# Side-chain changes in a minibinder against a clostridial sigma factor

Target, a Sigma-70 family RNA polymerase sigma factor from Clostridia: MDRLQDEQLVELCLQGKREAFEVLVKRYERQIFSLAYRLTNNYDDAVDLAQEVFLHLFRVLDKFDGDRKFFPWMYRIATNVCYNALKKRPKEFLPLDNVIEFTSLTSDQPEACFESKEIQETVHKAIAELPENFRVPMVLKYLEDMSYQQISEVMNLPVSTIETRLYRGRILLQKRLSNLVERGAKSGLSRG

Starting 63-residue minibinder: MIDLSPEDAADLRAWVRERLEAVAEWFRPGDGDDYDPGTPSHYRWRLERLYYALLGLPFPRRR

Predicted starting complex, target first:
């Protein structure tokens, strides 16, 4: 069963073989969790969303067109579930105190490890602070390595809209990254 | 839409949750250097790639 194509596993699921769905979950659990985590920046929220993705996926599995590729269809479902859940969240916020500044991290490490880790945390936090309309396409493009066409299909938006959101998302992200770097420079470069 | 009995839905929910909690533990930040797709190290590598791209800098030769 583990070496069957996704589309064959779906057909077995529709015949009542729950084990086939368990194979699909095992095959995609890391990718779906990763998507949810990039969108929520919270491990517990990511578990909750990824669980809802798989439960919803099972319920709508009979809508899958077996003549099409499963992965793009599944990822559209996953993105929609996550995006709709984010839209329903109270607009709170990220508390300002939970933002980890690039230079406020205290870490004891080799110079190369330190730079990579700070970069990773800074970019991760900057993406998490984007408004959701920009965060989702930015995550899909740059962290999931999807094409504009694939993102258009997953989000059910015109390619021109995806291009515009990616353009503006890059500008917003550059601005946030520049602000974080500048704050670090002021802390470290108080000479002049 | 596939309907599940309440018992079957509860069983599936619990099983999926157990899987995802294990994935979350595996995914937590650490010094894993596995760069295979879907791993924490590959995700961190993509964050770095994005950083250098946004700043207009050449990405250090890492894969």
């Amino acid at each position: 069963m583990d070496r069957l194509q996704d589309e064959q596993l779906v057909e077995l699921c529709l015949q009542g073989k729950r084990e086939a769905f368990e194979v699909l979950v095992k095959r995609y659990e890391r990718q779906i969790f990763s998507l949810a985590y990039r969108l929520t920046n919270n491990y517990d929220d990511a578990v909750d969303l990824a669980q809802e993705v798989f439960l919803h996926l099972f319920r709508v599995l009979d809508k899958f067109d077996g003549d099409r590729k499963f992965f793009p269809w599944m990822y559209r479902i996953a993105t929609n579930v996550c995006y709709n859940a984010l839209k329903k969240r109270p607009k709170e916020f990220l508390p300002l105190d939970n933002v980890i500044e690039f230079t406020s991290l205290t870490s004891d490490q080799p110079e190369a490890c330190f730079e990579s880790k700070e970069i990773q945390e800074t970019v991760h936090k900057a993406i998490a602070e984007l408004p959701e309309n920009f965060r989702v396409p930015m995550v899909l493009k740059y962290l999931e390595d999807m094409s504009y066409q694939q993102i258009s299909e997953v989000m059910n938006l015109p390619v021109s809209t995806i291009e515009t959101r990616l353009y503006r998302g890059r500008i917003l992200l550059q601005k946030r990254l520049s602000n974080l770097v500048e704050r670090g420079a002021k802390s470290g470069l108080s000479r002049g | 839409m596939i309907d599940l009995s309440p018992e079957d839905a509860a069983d599936l929910r619990a099983w999926v949750r157990e899987r995802l909690e294990a994935v979350a533990e595996w995914f937590r930040p650490g010094d894993g250097d596995d760069y295979d797709p879907g791993t924490p190290s590959h995700y961190r590598w993509r964050l770095e790639r994005l950083y250098y791209a946004l700043l207009g800098l050449p990405f250090p030769r890492r894969r």

The site is mostly helical. Binder helix 1 lies along target F21, V25, F33, Q51 and F54, while helix 2 meets target I119, Q120, V123, Y142 and L143. All structures and binding effects here are computed, and none has been measured. Changed positions always belong to the binder, and the starting sequence is the first working design.

## 1. R17T, F27A, Y51R

Scoring R17T, F27A and Y51R together suggests poorer predicted binding. T17 keeps a hydrogen bond to target Q51 but loses the salt bridge to D48. A27 gives up target F33, S34 and Y37 for Y43, and R51 loses target V123. Each loss could contribute, and the mutant is dropped.

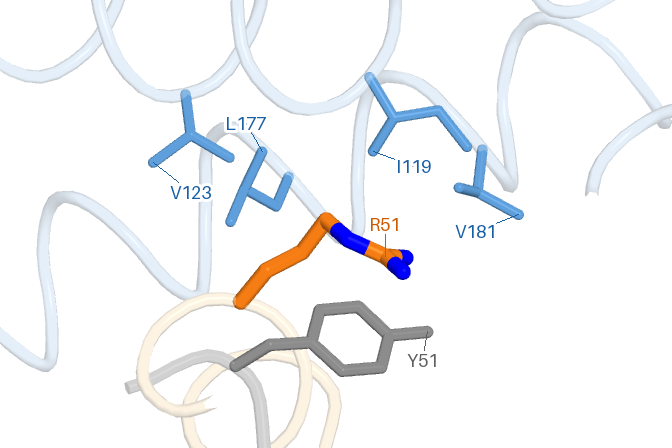
Y51R beside target I119, V123, L177 and V181, with the old side chain gray, the new one orange and target residues blue. Here and below, any dashes link polar atoms that lie close in one sampled model; some don't hold up in repeat predictions, and the text doesn't count them.

## 2. W15F, F27W, G32D

The W15F, F27W, G32D variant is predicted to be better able to bind. F15 preserves the packing on target E22, V25 and K26. The larger W27 retains target F33, S34 and Y37 and adds hydrogen bonds to S34 and Y43, while loop residue D32 pairs with target R38. Either gain may explain the result. This becomes the working design.

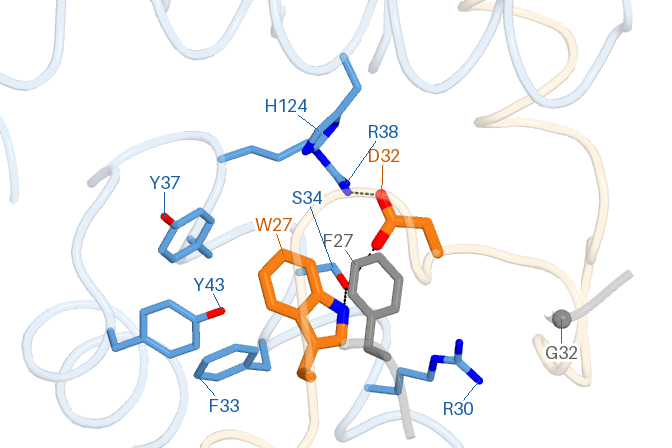
F27W and G32D near target F33, S34, Y37, R38 and Y43.

## 3. F15P, G30Q, L50F

Applied together, F15P, G30Q and L50F are predicted to be detrimental to binding. P15 loses target E22, V25 and K26, and proline probably distorts helix 1; the binder's N-terminus also loses contacts. Q30 has no stable partner. F50 adds target M138 to Y142 and L173, but the set is discarded.

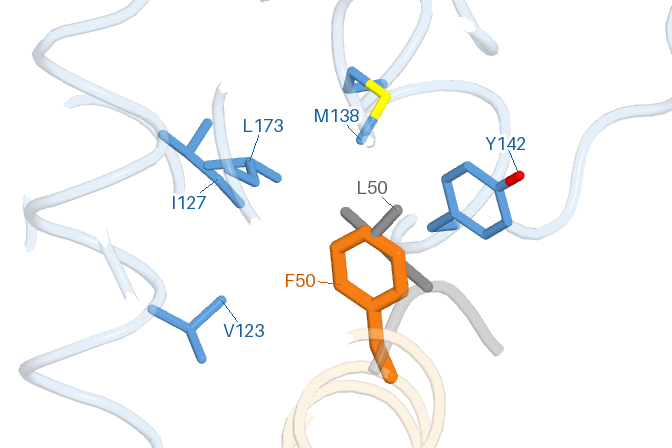
L50F among target M138, Y142 and L173.

## 4. I2V, L4F, Y43S

Once I2V, L4F and Y43S are made, the binder is expected to grip about as tightly as the working design, which stays. V2 and F4 still touch target F58, though V2 loses L14. Binder S43 gives up target R38, H124 and L143, so these contacts seem dispensable or offset.

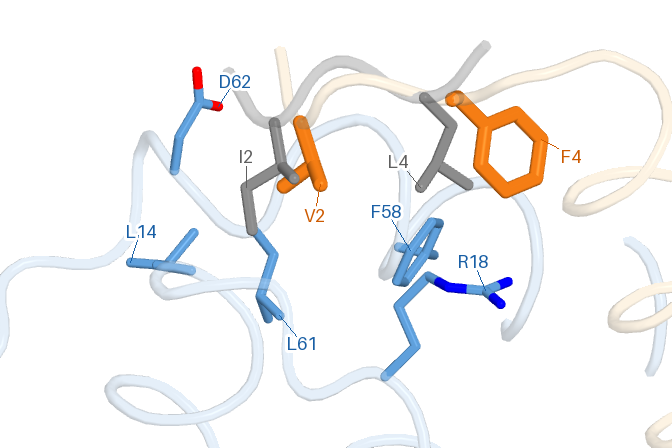
I2V and L4F near target L14 and F58.

## 5. L12I, R28F, P37Y

Modelling L12I, R28F and P37Y suggests poorer binding. In helix 1, I12 trades target F21 for R18, perhaps because its branched side chain fits the aromatic patch less well. F28, like the arginine, only grazes target Y43, and binder Y37 reaches target F71. None is kept.

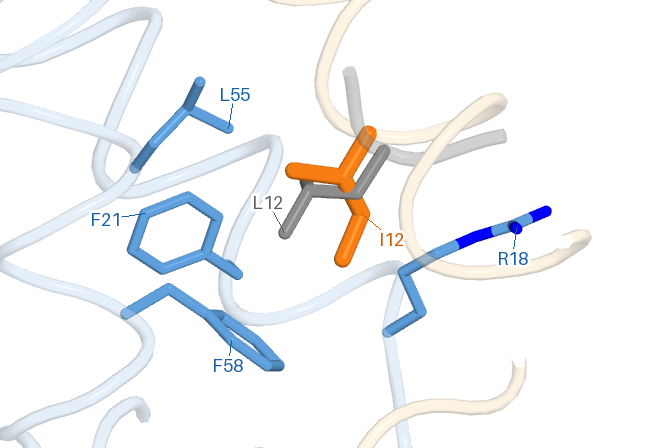
L12I beside target R18, F21, L55 and F58.

## 6. V16I, S41G

The V16I, S41G variant is computed to bind better and becomes the working design. I16 keeps target V25, Q51 and F54 and extends to L55, so its extra carbon plausibly fills hydrophobic space. Position 41 has no lasting contact either way, though glycine could act indirectly: neighboring binder H42 gains a hydrogen bond to target R38.

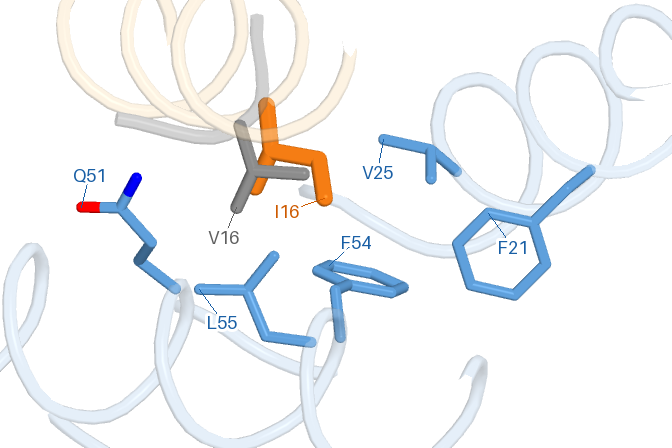
V16I among target V25, Q51, F54 and L55.

## 7. W26Y, P29L, A53Y

Applied to this binder, W26Y, P29L and A53Y are predicted to benefit binding. In helix 2, Y53 rests on target Y142, which alanine did not reach, making aromatic packing a plausible cause. Y26 has less contact with target R30 than tryptophan had, and position 29 remains without a steady partner. All three are carried forward.

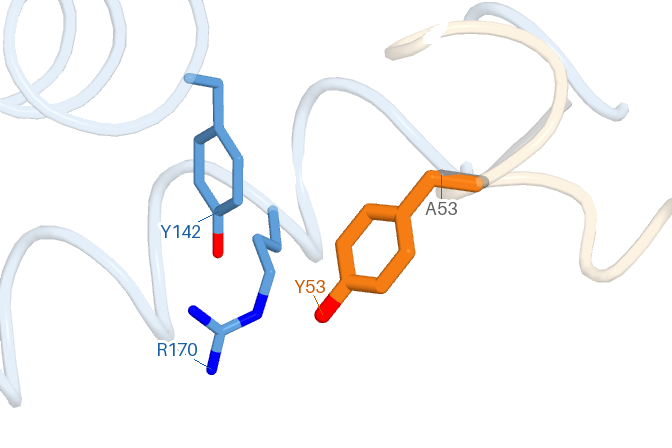
A53Y beside target Y142 and R170.

## 8. L20R, R28W, H42Y

With L20R, R28W and H42Y, the binder is expected to grip far more loosely than the working design. L20 sat against target E29, A50, Q51 and F54; R20 touches only V47, and the binder shifts position. A charge probably suits that largely nonpolar pocket poorly. W28 also loses the salt bridge to target D44, and Y42 the hydrogen bond to target R38. The mutant is dropped.

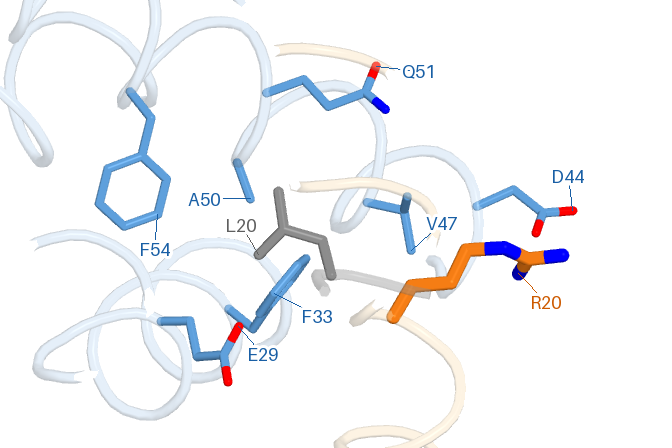
L20R near target V47, A50, Q51 and F54.

## 9. W27F, H42Y, R44A

Scoring W27F, H42Y and R44A suggests much poorer predicted binding, and they are discarded. F27 gains target R30 but loses Y37 and Y43, consistent with a preference for the larger ring. Y42 again fails to bond to target R38, while A44 still touches target Q120. Both H42Y mutants fare very badly, though neither isolates it.

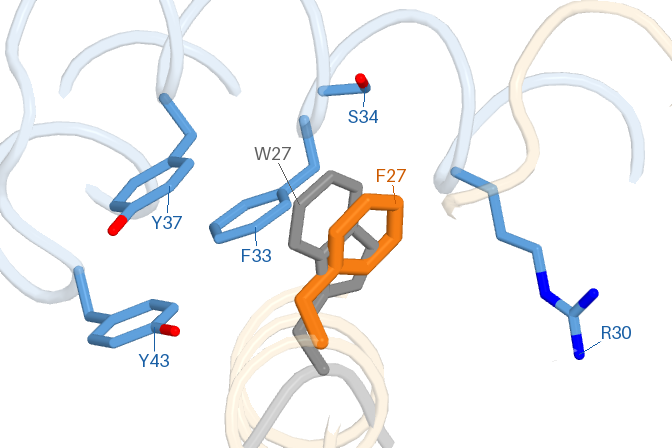
W27F near target F33, S34, Y37 and Y43.

## 10. T39S, R46K, L55I

The T39S, R46K, L55I variant is predicted to be about as able to bind, so the working design stands. K46 reproduces arginine's contacts with target L143 and D145, suggesting that either cation serves. Binder positions 39 and 55 make little contact before or after.

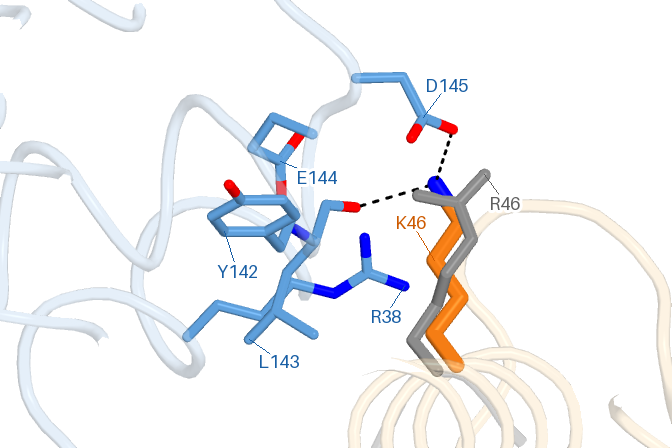
R46K beside target R38, L143 and D145.

## 11. P37H, H42E, R44Y

Together, P37H, H42E and R44Y are predicted to be detrimental and are not kept. H37 and Y44 preserve contacts with target Q31 and Q120 respectively, and E42 turns the hydrogen bond to target R38 into a salt bridge. Binder Y43 loses its packing on target H124, but the contacts do not clearly explain the decline.

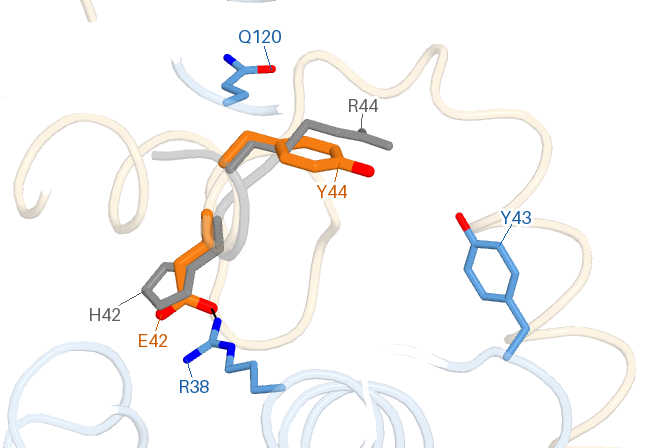
R44Y and H42E near target R38, Y43 and Q120.

## 12. D34N, Y53F

Once D34N and Y53F are made, the modelled grip is about the same, and the working design is retained. F53 still lies on target Y142, so the hydroxyl appears unnecessary. Loop residue N34 loses the salt bridge to target R30 at no evident cost.

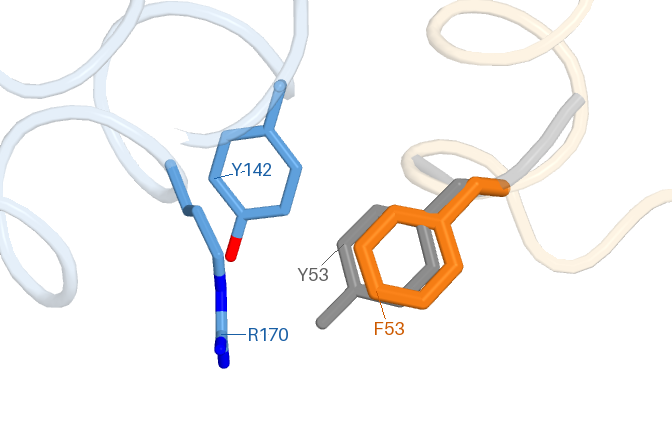
Y53F beside target Y142 and R170.

## 13. M1N, L4M, Y26V

Modelling M1N, L4M and Y26V suggests essentially unchanged binding. N1 keeps the hydrogen bond to target D62, which uses the binder's backbone, and M4 still covers target F58. V26 loses only a glancing touch on target R30. The working design stays.

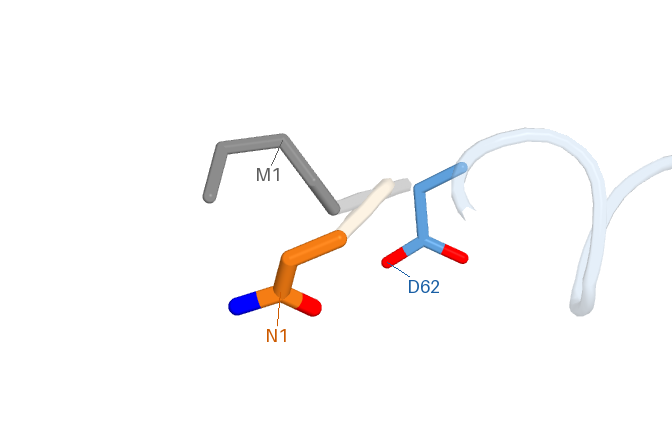
M1N beside target D62.

## 14. Y26W, D32S, L47V

The Y26W, D32S, L47V variant is predicted to be far less able to bind and is dropped. The shorter V47 keeps target Q120, V123 and L143 but loses H124, possibly leaving a gap under helix 2. W26 regains target R30, and position 32 has no steady contact before or after. Binder salt bridges to target D44 and R30 also disappear.

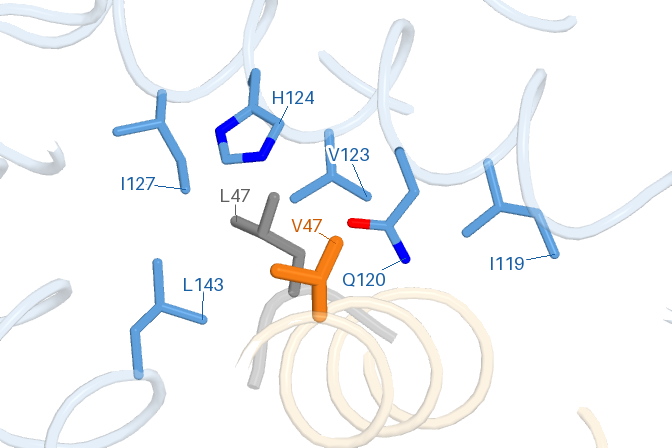
L47V among target Q120, V123, H124 and L143.

## 15. D32S, R49K, Y51F

Applied to this binder, D32S, R49K and Y51F are predicted to be neutral and are not adopted. F51 keeps target I119, V123, L177 and V181, so a nonpolar ring seems sufficient. K49 loses target Y142 and D145 without apparent penalty. Tolerance of D32S here points to L47V or Y26W in mutant 14.

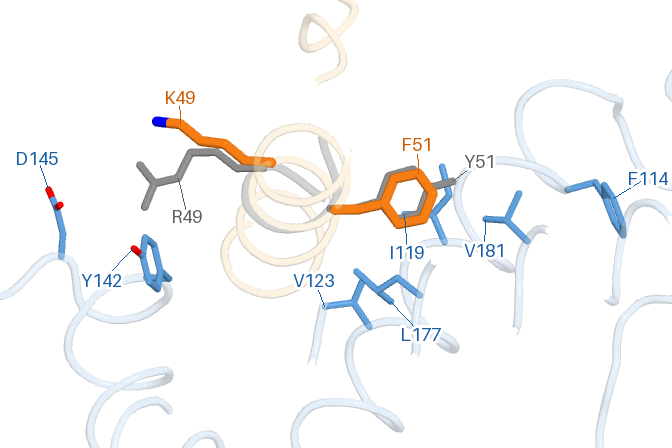
Y51F and R49K near target I119, V123, Y142, D145, L177 and V181.

## What the predictions favor

The best design is mutant 7, predicted to bind far better than the start. It carries W15F, V16I, W26Y, F27W, P29L, G32D, S41G and A53Y.

Final sequence: MIDLSPEDAADLRAFIRERLEAVAEYWRLGDDDDYDPGTPGHYRWRLERLYYYLLGLPFPRRR

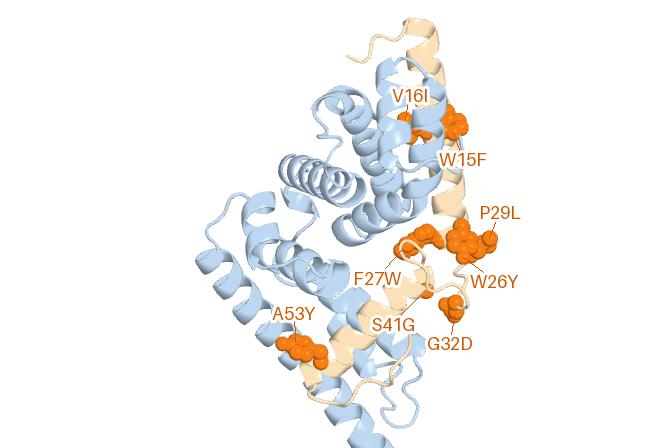
The final complex, with the target pale blue, the binder pale orange and side chains that differ from the start as orange spheres.

Because changes came in groups, single-position preferences are inferences. On binder helix 1, the predictions favor hydrophobic L12, I16 and L20 against the target's F21, V25, F54 and F58 surface, an aromatic at 15, and tryptophan at 27 against target F33 and Y37. On helix 2, they favor H42 toward target R38, a cation at 46 near target D145, leucine at 47, and aromatic rings at 51 and 53 against target V123 and Y142.

The binder's N-terminus and positions 32, 34 and 49 tolerate the substitutions tried in neutral mutants. The predictions argue against proline at 15, arginine at 20 or 51, smaller side chains at 27 or 47, and replacing H42 with tyrosine or glutamate.